The surface that this nanobody covers on its target, a DUF2147 domain-containing protein from Rhodobacterales, is built from beta strands and their neighbouring loops. It mixes aromatic and aliphatic side chains with polar and charged ones.

Target sequence: MRTLALAALLALAGTTAQAEGIGGIFQTQANDDGNVGMVEFYDCGGKYCGRLIKSFDKAGKEIKSPHAGKNIVAGMTDDGGGKFSGGTIWDPGADKTYKSKMQLDGKTLNVSGCVAVFCKTQRWVQVK

Starting nanobody sequence: EVQLVESGGGVVQPGGSLRLSCAASGFTLSDYNMSWVRQAPGKGPEWVSSIRAKNGRTLYADSVKGRFTISRDNSKNTLYLQMNSLRPEDTALYYCAKEVGMFKFLEYSSQGTLVTVSS

Predicted structure:
């Protein structure tokens, strides 16, 4: 790859952050059964929300989810530099809501759920 | 209802050993991935070790690999952490945690058990 694509050095101060908000559809990390979800991110009142739109098993077969259409991620604030905080992530399998931090890095969204000081991170990958 | 109660902490000299216990109630421990996490005074939290429900596979942080052993006794619904060759940097409040939900985030008690490694 040419170093022209690496001119990101000069873009550091003026990062295209307005174009780098969380948008599109991300596939969640597979659980122990190999199941994944598809989460569509959208602008919700100047913040970012993500709703579960589909789920798939390890064979790629769609799973009907009673949670389809519901917000999994709510109210994430863009902190700049690909970082997001101030919002929540709801785990429908546990029916628990966690404070969330997120880091967008290219097509990868590192999604953390935190309880008190302990956070655990998943890696979600953009598919659209 | 769901409870995790840690015990077995104490003061030990460098090079010593301790075994931590985590008694689980309100759920069957062997049905869930379980972890030990710790927080040293004035420092951020650190994952220590995990054991997977399905196959019993164990995982360790590099800082404890070879010195700590996670295990479980399903008849007692109890998780253990055998800590050998303890070092001062292992001083921390230790918690056991249950992985929950489809995202496998953690659920743990706020109690913990304190391990102090000092002469």
């Amino acid at each position: 790859m040419r170093t022209l694509a690496l001119a990101a050095l000069l873009a550091l101060a003026g990062t295209t952050a307005q174009a780098e908000g969380i948008g599109g559809i991300f596939q969640t990390q597979a659980n122990d059964d190999g199941n994944v979800g598809m989460v569509e991110f959208y602008d919700c009142g100047g913040k970012y929300c993500g709703r579960l739109i589909k789920s798939f098993d390890k064979a790629g077969k769609e799973i009907k989810s009673p949670h389809a259409g519901k917000n999994i991620v709510a109210g994430m604030t863009d902190d700049g530099g690909g970082k997001f905080s101030g919002g929540t992530i709801w785990d429908p399998g546990a029916d628990k809501t966690y404070k969330s931090k997120m880091q967008l890095d290219g097509k990868t969204l590192n999604v953390s759920g935190c309880v008190a000081v302990f956070c655990k991170t998943q890696r979600w990958v953009q598919v659209k | 209802e769901v409870q995790l109660v840690e015990s077995g902490g104490g003061v030990v000299q460098p090079g010593g050993s301790l075994r931590l216990s985590c008694a689980a109630s309100g759920f069957t421990l062997s049905d869930y991935n379980m972890s030990w996490v710790r927080q040293a005074p004035g420092k951020g939290p650190e994952w220590v070790s995990s054991i997977r429900a399905k196959n019993g596979r164990t995982l360790y942080a590099d800082s404890v690999k070879g010195r700590f052993t996670i295990s479980r006794d399903n008849s007692k619904n109890t998780l253990y952490l055998q800590m050998n060759s303890l070092r001062p940097e292992d001083t921390a409040l230790y918690y056991c945690a249950k992985e929950v939900g489809m995202f496998k985030f953690l659920e743990y008690s706020s109690q913990g058990t304190l391990v102090t490694v000092s002469s």

The structures and binding effects described here are inferred by computation, and none is measured. Residues are numbered sequentially along each chain, not by an antibody scheme. Each variant is made from, and compared with, the best design so far.

The first variant combines L106D and Y108F in CDR3, the binder's third complementarity-determining region, and is predicted to bind worse. One change introduces a charge and the other removes a hydroxyl. Neither the starting design nor this variant can be placed reliably on the target, so no contact explains the result.

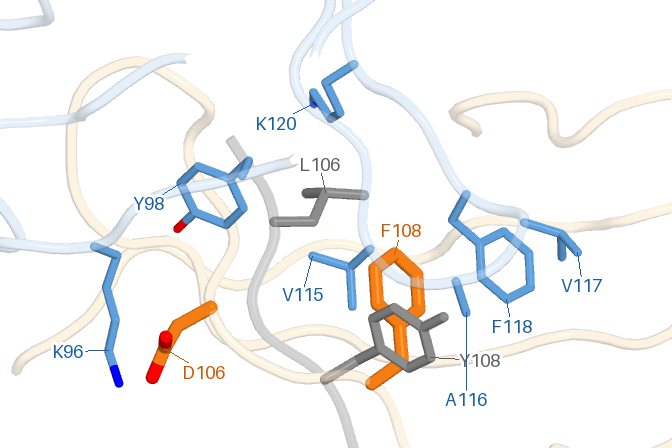
L106D and Y108F near target K96, Y98, F118 and K120, with old side chains in gray, new ones in orange and target residues in blue. Each close-up shows one of several predicted models, with close polar atoms joined by dashes; the description keeps to bonds found in a majority of the models.

With N33S in CDR1 and F105L in CDR3, predicted affinity falls. Both side chains shrink, and position 105 loses its aromatic ring, but the pose remains uncertain and the two effects cannot be separated.

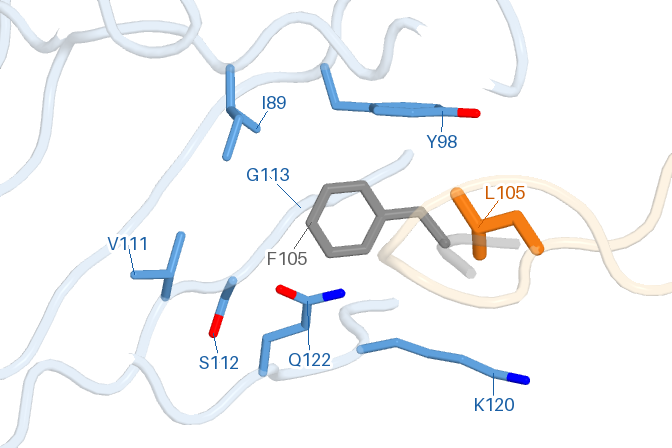
F105L beside target I89, Y98 and K120.

Pairing R52T in CDR2 with F103R in CDR3 gives a variant that is inferior by the score. In effect, a positive charge moves between loops at the expense of a phenyl ring. There is no dependable model of the complex to show which change matters.

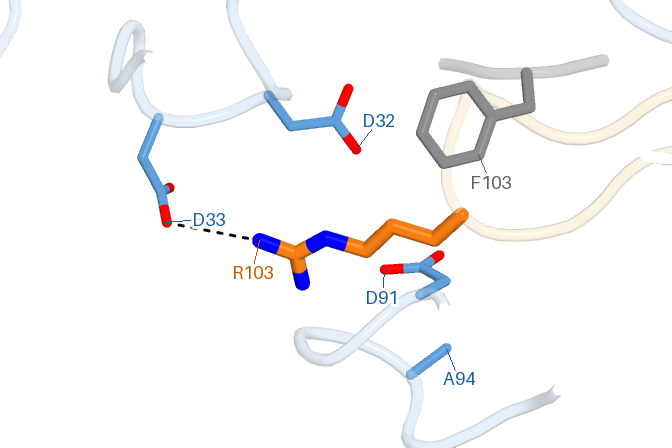
F103R near target D32, D33 and D91, with the old binder laid onto the new pose.

For G101R with Y108N, both in CDR3, the predicted effect is negative. A flexible glycine becomes long and charged, while a tyrosine becomes a small amide. The binding geometry is still unresolved, leaving the cause open.

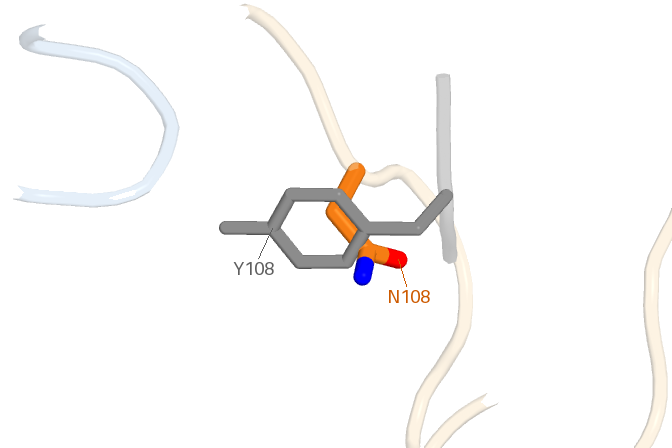
Y108N, with the old binder laid onto the new pose and no target residue close enough to draw.

N33M alone is predicted to bind more weakly. It swaps a polar CDR1 side chain for a longer, hydrophobic one, again without trustworthy contacts to interpret. The starting sequence remains the best design so far.

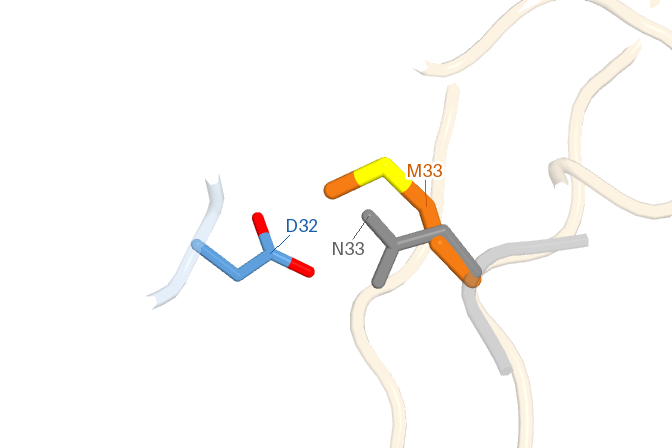
N33M next to target D32.

With L106Y in CDR3, predicted affinity rises. The binder now adopts a credible pose, in which its Y106 rests against target K120. An aromatic face suits both the hydrocarbon stem and the charged tip of a lysine, which may be its advantage over leucine. L106Y is carried forward.

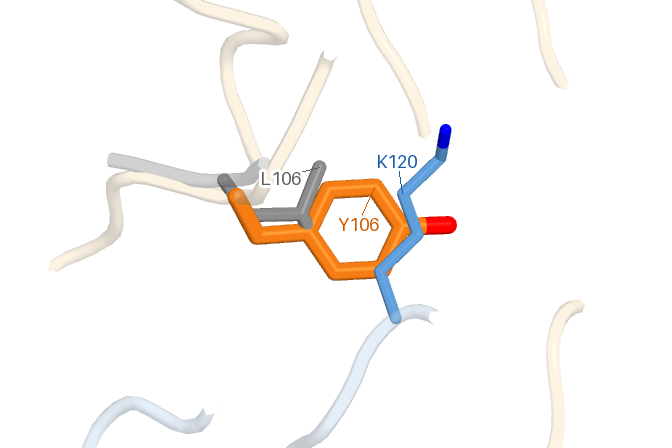
L106Y beside target K120.

K104Y, two residues earlier in the loop, is predicted to bind more tightly. The binder's lysine forms a salt bridge with D32 in a target loop. Tyrosine gives that up, but lies against target N31 and D32 and hydrogen bonds to both the side chain and the backbone of D32. The backbone hydrogen bond to target K120 persists.

Elsewhere, binder K54 gains a salt bridge with target D33, while binder Q39 loses contact with target F118. Exposed salt bridges compete with water, so packing combined with hydrogen bonds can plausibly outweigh one. K104Y joins L106Y in the best design so far.

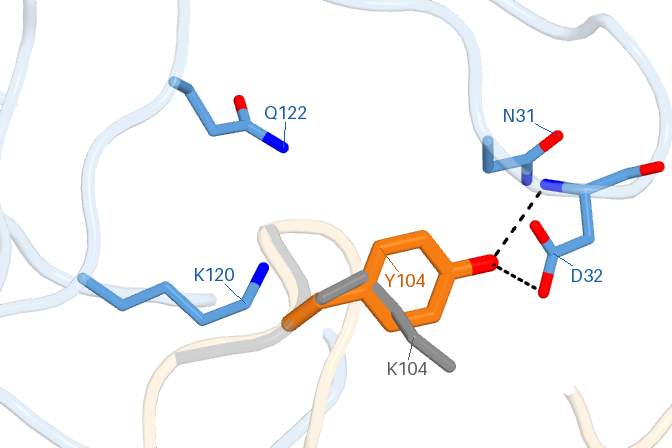
K104Y among target N31, D32, K120 and Q122.

With F105S, predicted affinity falls sharply. Binder F105 sits on the target's strands, contacting I89, Y98, S112, G113 and K120. Serine is too small and polar to cover such a patch, and the variant has no well-defined pose. The ring probably serves as an anchor, and it stays.

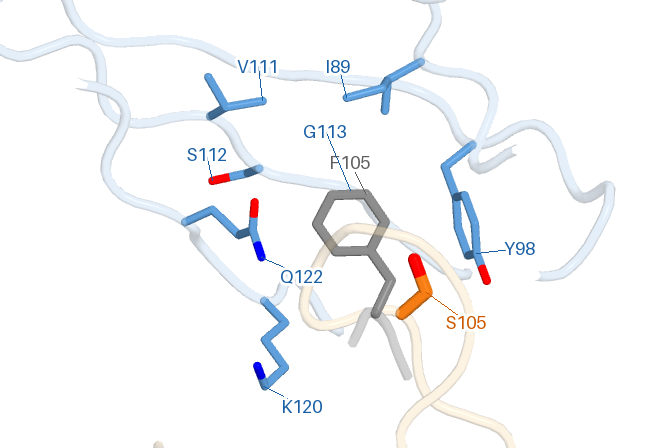
F105S near target I89, Y98, G113 and K120, with the variant laid onto the earlier design's pose.

The variant carrying K54S in CDR2 and G101F in CDR3 is predicted to bind far worse. Binder K54 supplies a hydrogen bond to the backbone of target D32 and the salt bridge with D33, while binder G101 only grazes target D91, G93 and A94. After the changes, the complex cannot be modelled with confidence. Lost charge pairing, crowding by the new ring, or both could be responsible.

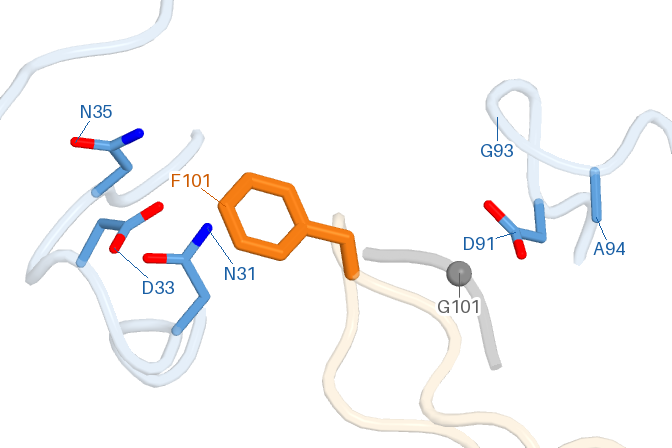
G101F among target N31, D33, D91, G93 and A94.

G101R on its own has a strongly negative predicted effect. Arginine might seem a natural partner for nearby target D91, yet the binder loses its reliable placement. Glycine's light contact need not mean spare room: the site may be too tight for a large side chain, or the loop may need backbone angles that favor glycine.

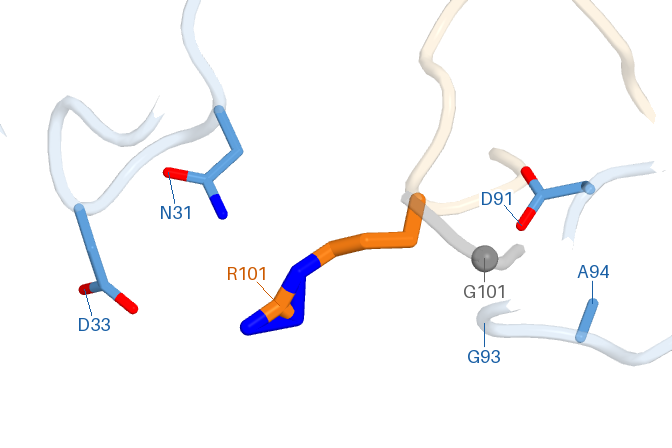
G101R near target D33, D91, G93 and A94, with the variant laid onto the earlier design's pose.

F103N is far inferior by the score. Binder F103 nestles among target T28, I72, I89, D91, Q122 and W124, and makes backbone hydrogen bonds to D91 and Q122. With asparagine, no convincing pose emerges. Since asparagine could in principle make the same backbone bonds, the likelier cause is the loss of a ring from a partly hydrophobic site.

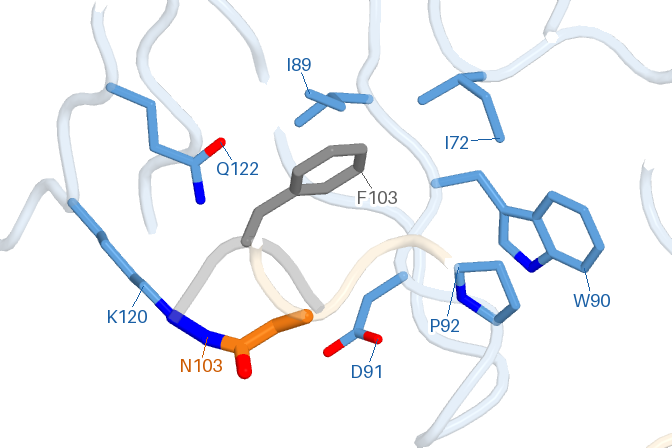
F103N among target I72, I89, D91 and Q122.

M102D, at the adjacent position, is predicted to bind more weakly. The methionine leans on target P92 and has a backbone hydrogen bond to target D91. Aspartate keeps that bond and adds one to the backbone of target G93, but gives up the packing and brings a negative charge close to D91.

Contacts also disappear between binder P45 and target V117, and between binder Y106 and target C119, and binder E99 stops packing against target K120. Repulsion and lost packing seem to outweigh the new bond, and M102 is retained.

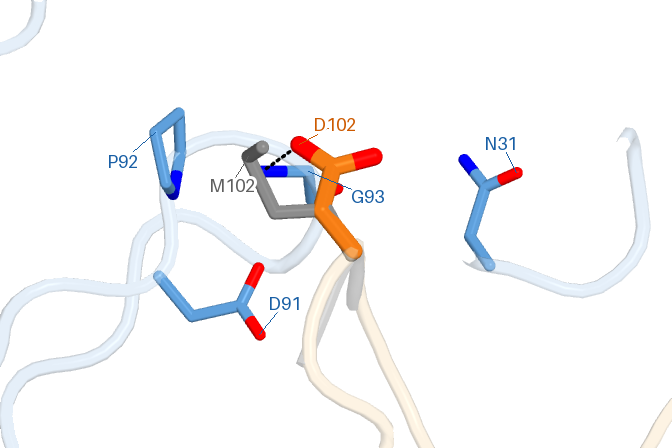
M102D beside target D91, P92 and G93.

When E99D and Y108L are made at opposite ends of CDR3, predicted affinity falls steeply. Binder E99 lies along target K120 and forms a salt bridge with it, while binder Y108 touches target V115 and F118. The variant's placement is uncertain. Aspartate keeps the charge but may be too short to hold the lysine, although the pairing prevents blaming either change alone.

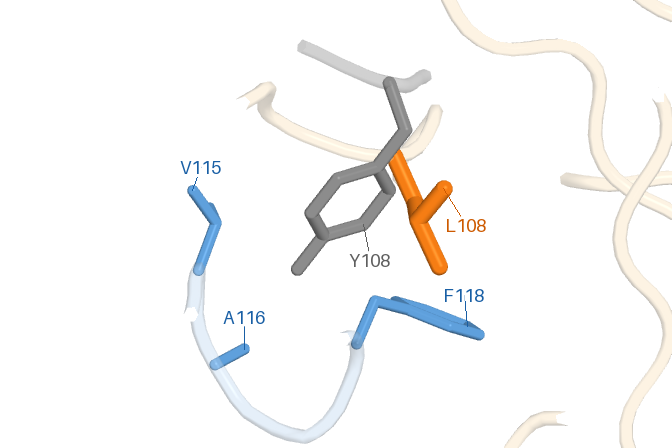
Y108L near target V115, A116 and F118, with the variant laid onto the earlier design's pose.

E107D together with Y108V is predicted to bind better. At binder position 107, the shorter acid preserves the salt bridge with target K96. Valine gives up the tyrosine's contacts with target V115 and F118 and finds no steady partner. Meanwhile, binder Y106 gains a backbone hydrogen bond to target Y98 and loses its contact with target C119.

The end of the loop may settle more favorably against the strands, but the contacts do not fully explain the gain, and neither change can take sole credit. Both are carried forward.

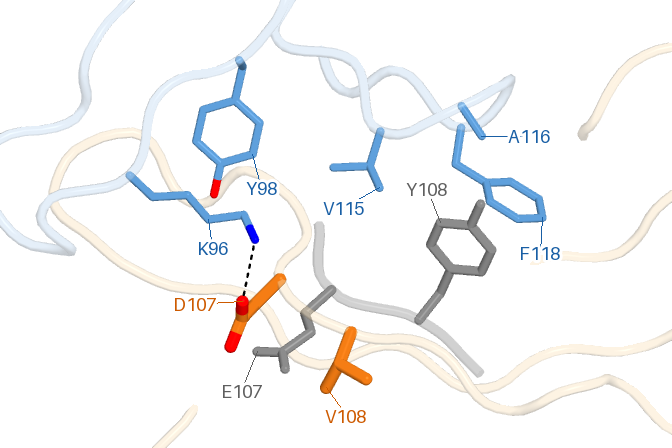
E107D and Y108V near target K96, Y98, V115 and F118.

Combining E99A with G101N has a large negative predicted effect. Alanine cannot reproduce binder E99's salt bridge with target K120, and asparagine adds bulk where glycine just brushes target D91, G93 and A94. The pose becomes unreliable, and either change could account for that. Neither is kept.

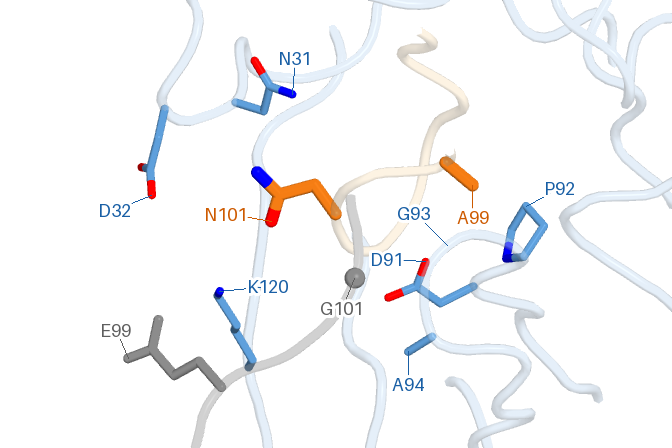
E99A and G101N near target D91, G93, A94 and K120.

The best design overall carries K104Y, L106Y, E107D and Y108V. It is predicted to bind far better than the starting nanobody, and its interface is modelled with moderate confidence.

Final sequence: EVQLVESGGGVVQPGGSLRLSCAASGFTLSDYNMSWVRQAPGKGPEWVSSIRAKNGRTLYADSVKGRFTISRDNSKNTLYLQMNSLRPEDTALYYCAKEVGMFYFYDVSSQGTLVTVSS

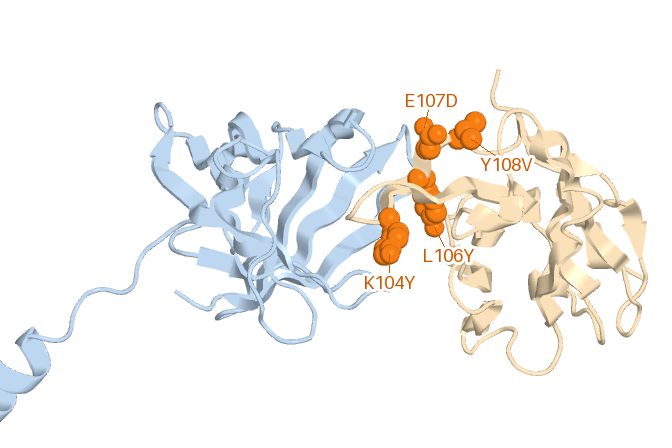
The whole final complex, with the target in pale blue, the binder in pale orange and the side chains that differ from the start as orange spheres.

Against this target, the predictions favor a run of aromatic residues in CDR3. Binder F103 and F105 cover largely hydrophobic patches on the strands, Y104 combines packing with hydrogen bonds at target D32, and Y106 lies against target F118 and K120. The binder's framework residues V37, P45 and Y95 also meet target F118, though no variant tests them.

Around this core, the modelled interface pairs opposite charges. Binder E99 meets target K120, an acid at binder position 107 meets target K96, and binder R52 and K54 meet target D32 and D33. Position 108 of the binder needs no aromatic ring, at least alongside D107. The predictions favor keeping glycine at binder position 101 and methionine at 102, and they argue against a bulky residue at 101, an acid at 102 beside target D91, and small polar replacements for F103 or F105.